Side-chain substitutions in a minibinder against a Eubacteriales cell wall hydrolase

This site on a Eubacteriales cell wall hydrolase poses a problem of mixed chemistry. Acidic and basic side chains lie among aliphatic and aromatic ones, so a binder must cover nonpolar surface without stranding charges or backbone polar groups. The structures and outcomes described here are all computational predictions of the interface, not measurements.

Target sequence: MRYELTAEERDTVERVVMAEAGGESYEGQVLVAQCILNAAEKLGQQPSEAVVTLRYAKGRPEPTQSVRDAVAAVFDRGETITDEPILYFYAPARTTSEWHESQIFVIEVGGHRFFAERSTQ

Starting binder, 67 residues: SAEKIKKVRKAFMDYIEEYGDGANNSVLRAFLRALDRIEENDDLSEEEAEMLQKVKEQVRVYMEVRR

The two are predicted to dock like this:
Amino acid sequence: MRYELTAEERDTVERVVMAEAGGESYEGQVLVAQCILNAAEKLGQQPSEAVVTLRYAKGRPEPTQSVRDAVAAVFDRGETITDEPILYFYAPARTTSEWHESQIFVIEVGGHRFFAERSTQ
Amino acid sequence: SAEKIKKVRKAFMDYIEEYGDGANNSVLRAFLRALDRIEENDDLSEEEAEMLQKVKEQVRVYMEVRR
Repeated sequence: MRYELTAEERDTVERVVMAEAGGESYEGQVLVAQCILNAAEKLGQQPSEAVVTLRYAKGRPEPTQSVRDAVAAVFDRGETITDEPILYFYAPARTTSEWHESQIFVIEVGGHRFFAERSTQ
Repeated sequence: SAEKIKKVRKAFMDYIEEYGDGANNSVLRAFLRALDRIEENDDLSEEEAEMLQKVKEQVRVYMEVRR
């Protein structure tokens, strides 16, 4: 669903996506933005709060235009790479994660594997 | 009492923003107990009860999720 961001919320979401996926493709950046939107809806939190609750990276680097475009696609236009309710992701080149792999695997793009929440079933 | 629930929610969010991965599970469980006490001691509207359960879910998700 489309979500209307205030200017402050937009800046935060863009910087979080940059911190998590700045080196990823546009598609990978869209997927991270989808996770943030889905988390906000699940938790009943603003996106800036949901990223804290889900333990996203704390860095707030300046976003690239690609990242800004991905956030606008998801939050302003409701665009998706997948219609599955993805919530979690990790980078298998950086770590192993039995916790993530115990969730419902949906898609892998670039350096990230994306998952939906298993307990929702 | 929506105000009591909002105060616990704010305290929780302030805590995890400050401490991040250094957050103590004992403190996190204390937030859950504070919410339980509100639920036990106050007559909650349907809206207040829903709000309380959402805050409990936020605390539990934070404790469960691994990065």

The binder meets the target through helix 1, the following loop, helix 3 and a C-terminal tail. Each mutant is compared with the parent sequence, the best design up to that point. Every substitution is in the binder.

The first mutant combines M13->E and K54->H. M13, in helix 1, lies against target E49 and V52, while K54, in helix 3, hydrogen bonds to the backbone of target K42. Computed against the parent sequence, the pair is strongly negative for binding. No reliable complex emerges. Glutamate may be repelled by E49, and histidine may fall short of the backbone.

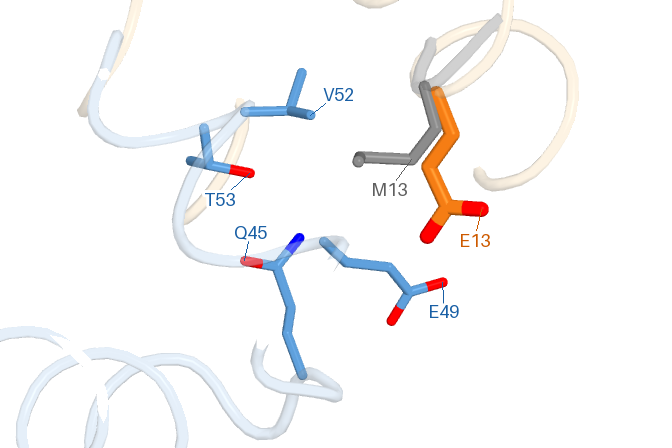
M13->E overlaid on the parent's pose near target Q45, E49, V52 and T53, with the old side chain gray, the new one orange and target residues blue. Throughout, dashed lines are the polar contacts of just the one model drawn; the description keeps to bonds found in a majority of the models.

I16->W and Y62->D replace a helix 1 contact with target V52 and a helix 3 ring that rests on target T53 and R55. Predicted binding is far down, with no dependable placement of the binder. Tryptophan may crowd V52, while aspartate offers little nonpolar surface in place of the ring.

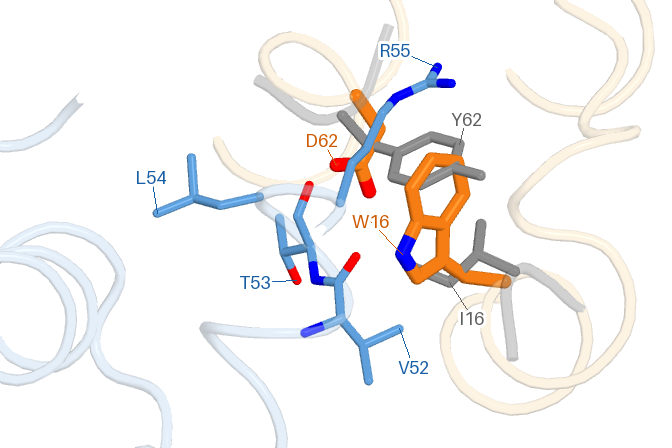
Y62->D and I16->W overlaid on the parent's pose, with target V52, T53, L54 and R55.

D21->P and E64->S alter a loop aspartate that forms a salt bridge with target R55 and a helix 3 glutamate that leans on target W99. The prediction is that binding falls sharply. The docking becomes uncertain, possibly because proline removes the charge and constrains the loop.

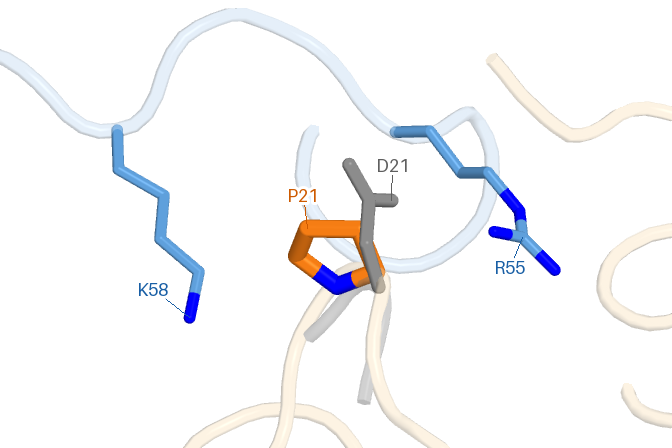
D21->P overlaid on the parent's pose, with target R55 and K58.

R9->K and R66->P change the helix 1 partner of target E49 and a tail arginine that touches target W99 but sits near the like-charged R55. For this mutant, predicted association is favored over the parent sequence. K9 keeps the salt bridge, and P66 contacts target W99 and H100. Binder V61 gains contact with target L54, though binder R67 loses a hydrogen bond to the R55 backbone. Proline plausibly relieves repulsion and stiffens the tail, but its share cannot be separated from that of lysine. Both substitutions are carried forward.

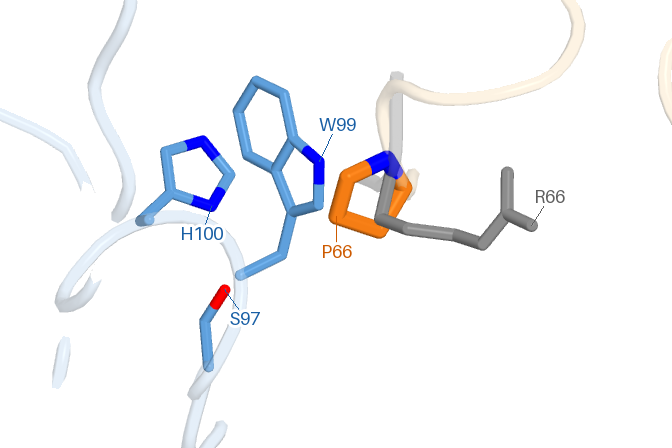
R66->P with target S97, W99 and H100.

D21->N and E64->V act on the salt bridge to target R55 and on a glutamate that now only grazes target W99. The modelled interface is likely much worse, and no clear arrangement is found. Asparagine keeps the shape of aspartate without its charge, and branched valine is a poor helix former, so either could contribute.

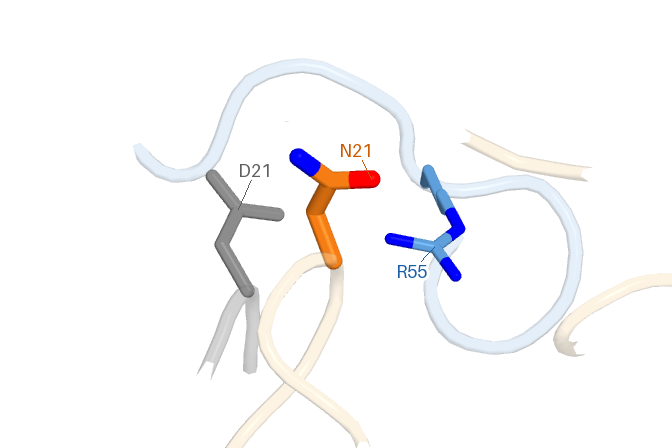
D21->N overlaid on the parent's pose, with target R55.

K54->V and E64->F replace the hydrogen-bond donor to the target K42 backbone and the same glutamate beside W99. The computed effect on binding is strongly negative. The complex is unresolved. Valine has no side-chain donor, and phenylalanine may be too bulky here.

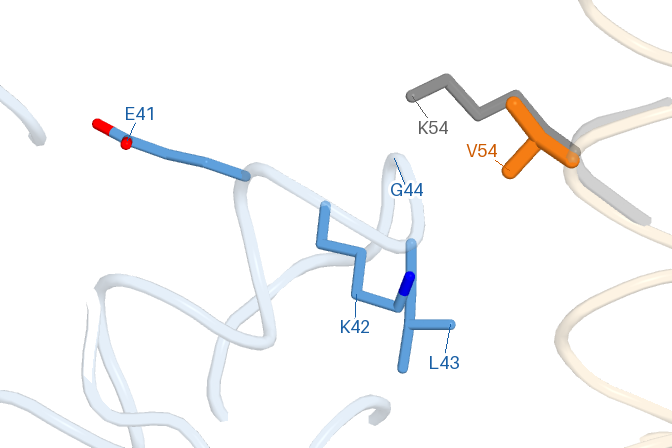
K54->V overlaid on the parent's pose, with target E41, K42, L43 and G44.

D21->E and Y62->Q modify two neighbors of target R55, the salt-bridging aspartate and the ring that also covers T53. Expected binding is well below that of the parent sequence, again without a trustworthy structure. Charge is conserved, which points to the longer acid, the missing ring or both.

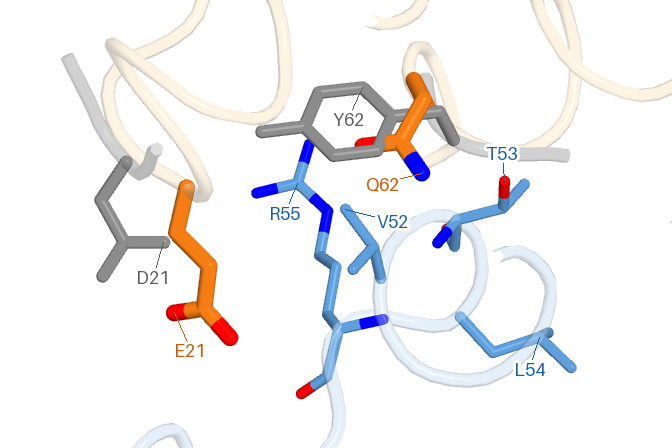
Y62->Q and D21->E overlaid on the parent's pose, with target V52, T53, L54 and R55.

I16->L and P66->I exchange the nonpolar residues against target V52 and against target W99 and H100. Here the calculation calls for a large drop in binding. L16 still meets V52, but I66 reaches only W99, and the salt bridge from binder D21 to target R55 disappears. Shape appears to matter as well as hydrophobicity.

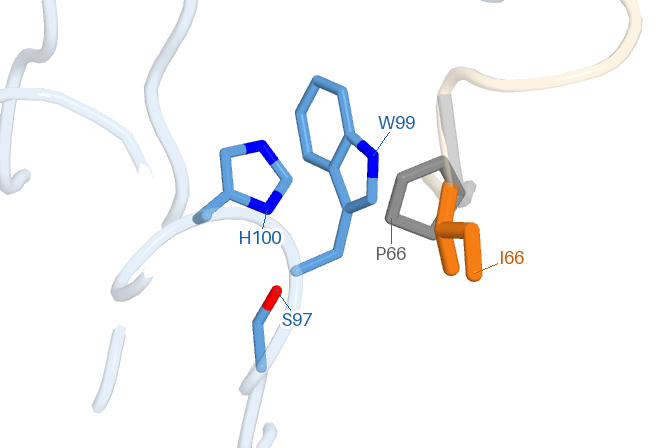
P66->I with target S97, W99 and H100.

Q58->S and Y62->F both lie in helix 3. Q58 contacts and hydrogen bonds to target L43 and Q45, while Y62 covers target T53 and R55 and bonds to R55 through its backbone. Modelled association is favored over the parent sequence. S58 retains only the bond to Q45, and F62 preserves the tyrosine's contacts, suggesting that the hydroxyl is dispensable. Binder K54 gains contact with target L43 and the E41 backbone, and the binder E64 backbone bonds to target W99. The smaller side chains may let the helix settle differently. This mutant becomes the parent sequence.

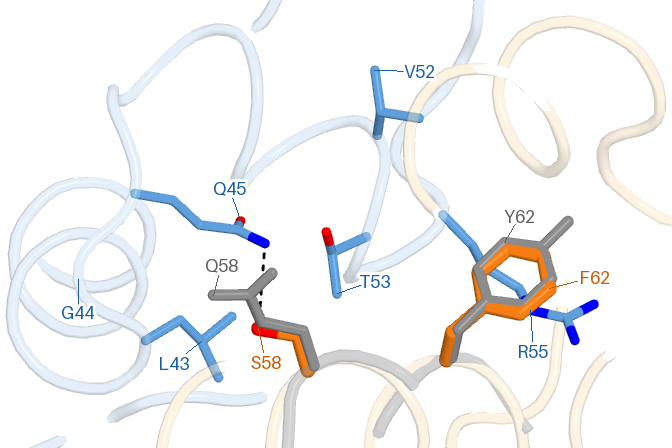
Q58->S and Y62->F with target L43, G44, Q45, V52, T53 and R55.

K9->L and D21->E change the residues that form salt bridges with target E49 and R55. The predicted interface is likely far worse. L9 merely brushes target Q45, and E21 scarcely reaches R55. Losing both ion pairs is the probable cause, and the longer acid appears to be a poor geometric match.

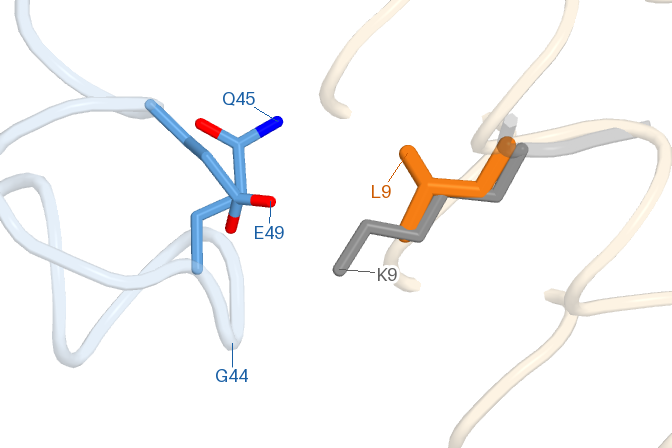
K9->L with target G44, Q45 and E49.

E17->I and S58->F replace a helix 1 glutamate in marginal contact with target V52 and K58, and the serine bonded to target Q45. In the computation, the pair is heavily negative for binding. I17 sits on V52 and F58 on target L43 and Q45, but the serine's hydrogen bond is gone, and binder K54 loses target E41 and L43. The ring may displace neighboring contacts.

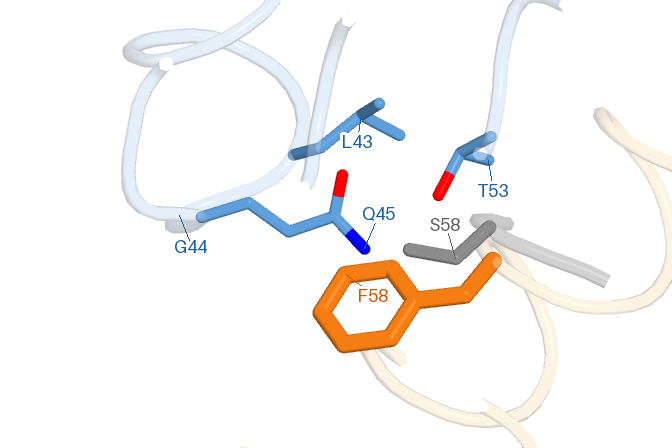
S58->F with target L43, G44, Q45 and T53.

M13->Y and R67->W substitute the methionine on target E49 and V52 and the terminal arginine, which lies along target R55 and bonds to its backbone. Predicted binding is sharply down. No convincing complex forms, perhaps because rigid rings cannot fit where flexible chains do.

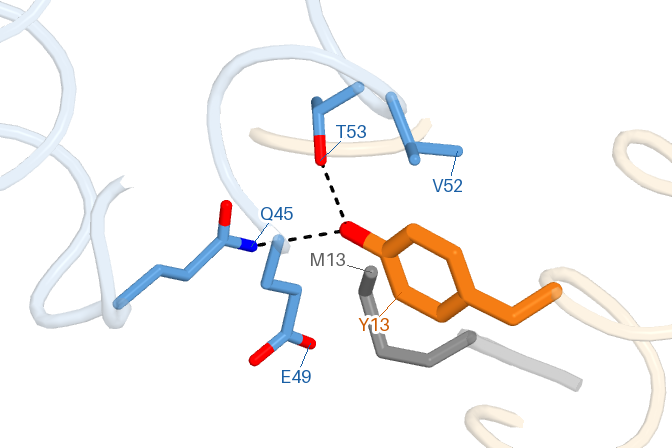
M13->Y with target Q45, E49, V52 and T53.

D21->W and K54->E affect the acid paired with target R55 and the lysine contacting target L43 and the E41 backbone. The forecast is a steep fall in binding, with the binder's position undetermined. Tryptophan cannot form the ion pair, and glutamate cannot donate the lysine's hydrogen bond.

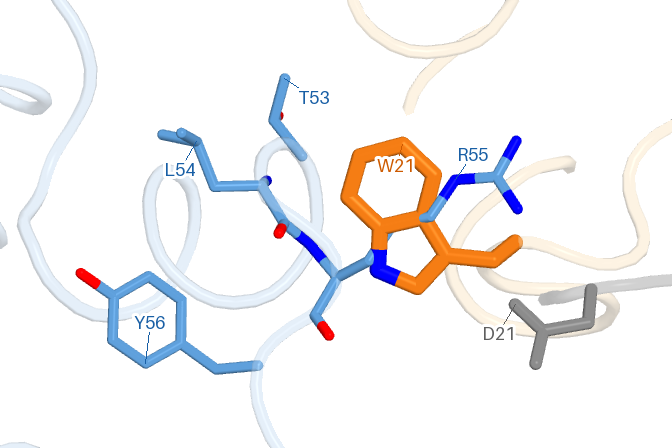
D21->W overlaid on the parent's pose, with target T53, L54, R55 and Y56.

E64->A and R67->P replace the glutamate whose backbone bonds to target W99 and the arginine along target R55. Computed association is favored over the parent sequence. A64 keeps the backbone bond and adds close contact with W99. P67 hardly touches R55, but binder V65 now rests against it. Small, helix-favoring alanine may allow a closer approach, and proline removes a positive charge near R55. Both are retained, with the credit unassigned.

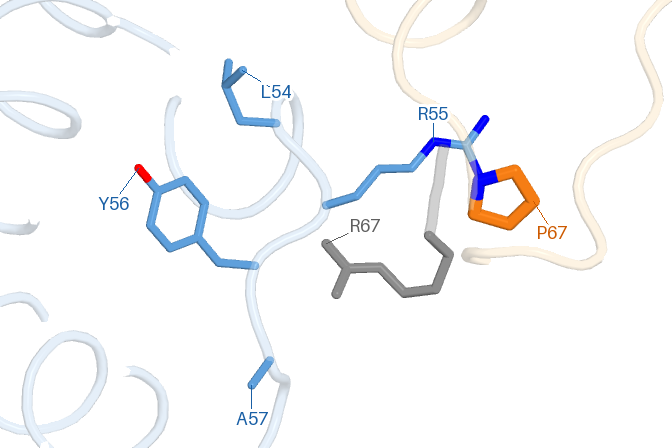
R67->P with target L54, R55, Y56 and A57.

F62->L and V65->M alter the ring on target T53 and R55 and a tail valine nestled among target L54, R55, Y88 and W99. The modelled interface is likely much poorer, and no stable placement is identified. Leucine lacks the flat ring face, and methionine may overfill the valine's space.

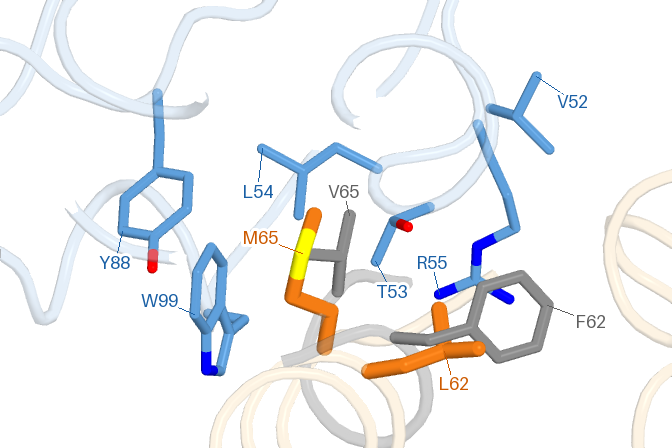
V65->M and F62->L with target V52, T53, L54, R55, Y88 and W99.

A11->G and V61->I change a helix 1 residue with no persistent target contact and a helix 3 valine on target T53 and L54. The computed result is about flat for binding. G11 likewise makes no lasting contact. I61 keeps L54 and trades T53 for target K42, while binder K54 loses a hydrogen bond to the K42 backbone. These changes may offset each other, and the parent sequence stands.

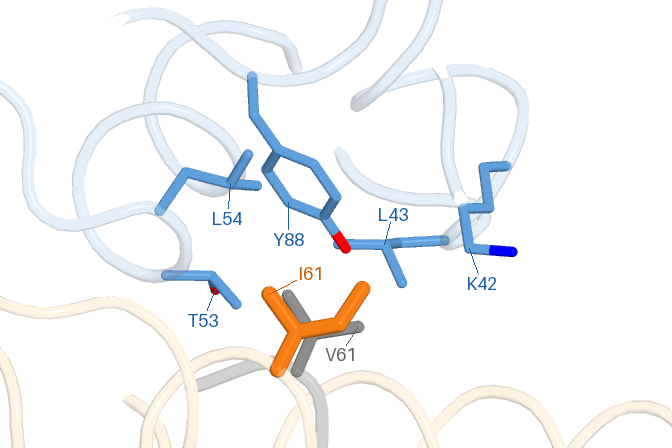
V61->I with target K42, L43, T53, L54 and Y88.

F62->Q and A64->I replace the ring over target T53 and R55 and the alanine against target W99. Expected binding is far down. Q62 adds hydrogen bonds to T53 and R55, but I64 lacks the backbone bond to W99, and binder V65 no longer fits against target R55 and Y88. The new polar contacts apparently do not make up for the disturbed tail.

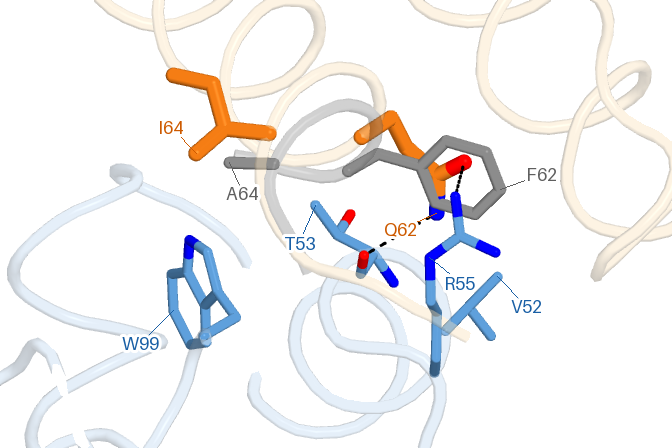
F62->Q and A64->I with target V52, T53, R55 and W99.

E57->V and P66->Q act on a helix 3 glutamate that pairs with target K42 and touches L43, and on the proline against target W99 and H100. The prediction is that binding declines. V57 makes only glancing contact, Q66 makes none consistently, and binder K54 loses its bond to the K42 backbone. Weakening both ends of this contact surface probably explains the result.

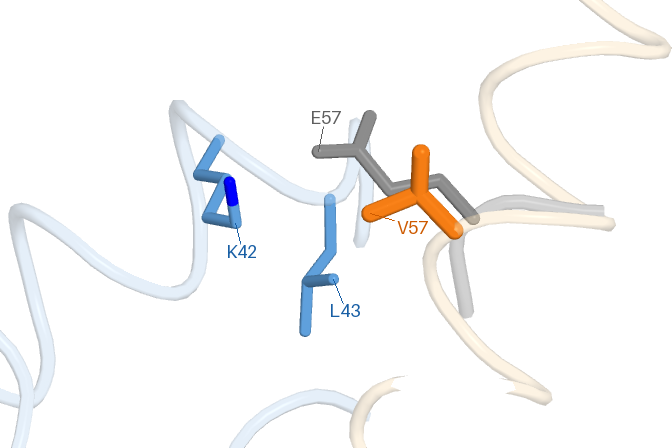
E57->V with target K42 and L43.

M63->W and P66->Y change a helix 3 methionine that skims target R55 and the proline on target W99 and H100. Predicted association is strongly disfavored relative to the parent sequence. W63 remains peripheral, Y66 contacts R55 instead of the two rings, and binder A64 loses its bond to W99. The tail likely shifts to accommodate the added bulk.

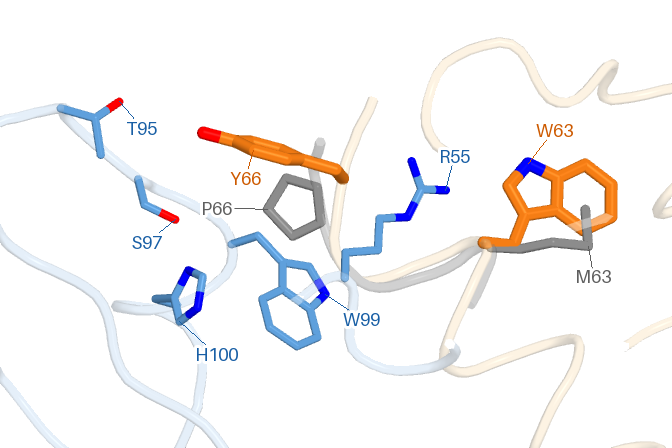
P66->Y and M63->W with target R55, T95, S97, W99 and H100.

The best design carries R9->K, Q58->S, Y62->F, E64->A, R66->P and R67->P. It is predicted to bind far better than the starting binder, with a confidently modelled interface.

Final binder: SAEKIKKVKKAFMDYIEEYGDGANNSVLRAFLRALDRIEENDDLSEEEAEMLQKVKESVRVFMAVPP

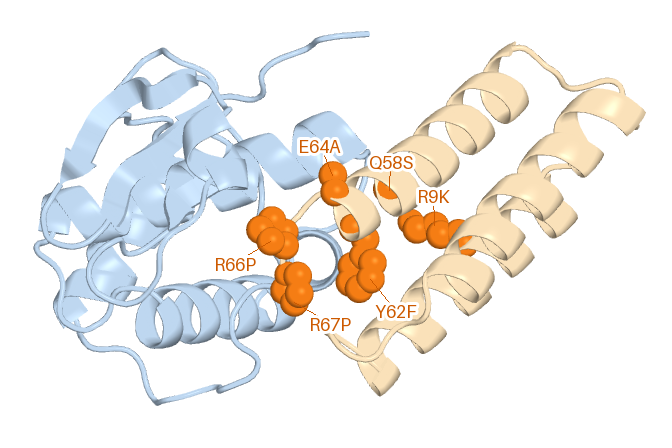
The final complex, with the target pale blue, the binder pale orange and side chains that differ from the start as orange spheres.

Because substitutions come in pairs, preferences at single positions remain inferences. The predictions favor complementary charges, with binder K9 facing target E49, E57 facing target K42, and specifically aspartate at binder position 21 facing target R55. They also favor the hydrogen-bond donors K54 and S58, directed at the target K42 backbone and Q45.

The favored nonpolar contacts are binder M13 and I16 near target E49 and V52, valine or isoleucine at binder position 61 on target L54, and binder F62 over target T53 and R55. Around target W99, the models prefer compact A64, V65 and P66 on the binder, followed by P67, with backbone bonds to W99 and R55 intact. They argue against breaking the salt bridges, removing the ring at position 62, placing extra positive charge beside target R55, and introducing large aromatics at positions 13, 16, 58 or 64 to 67.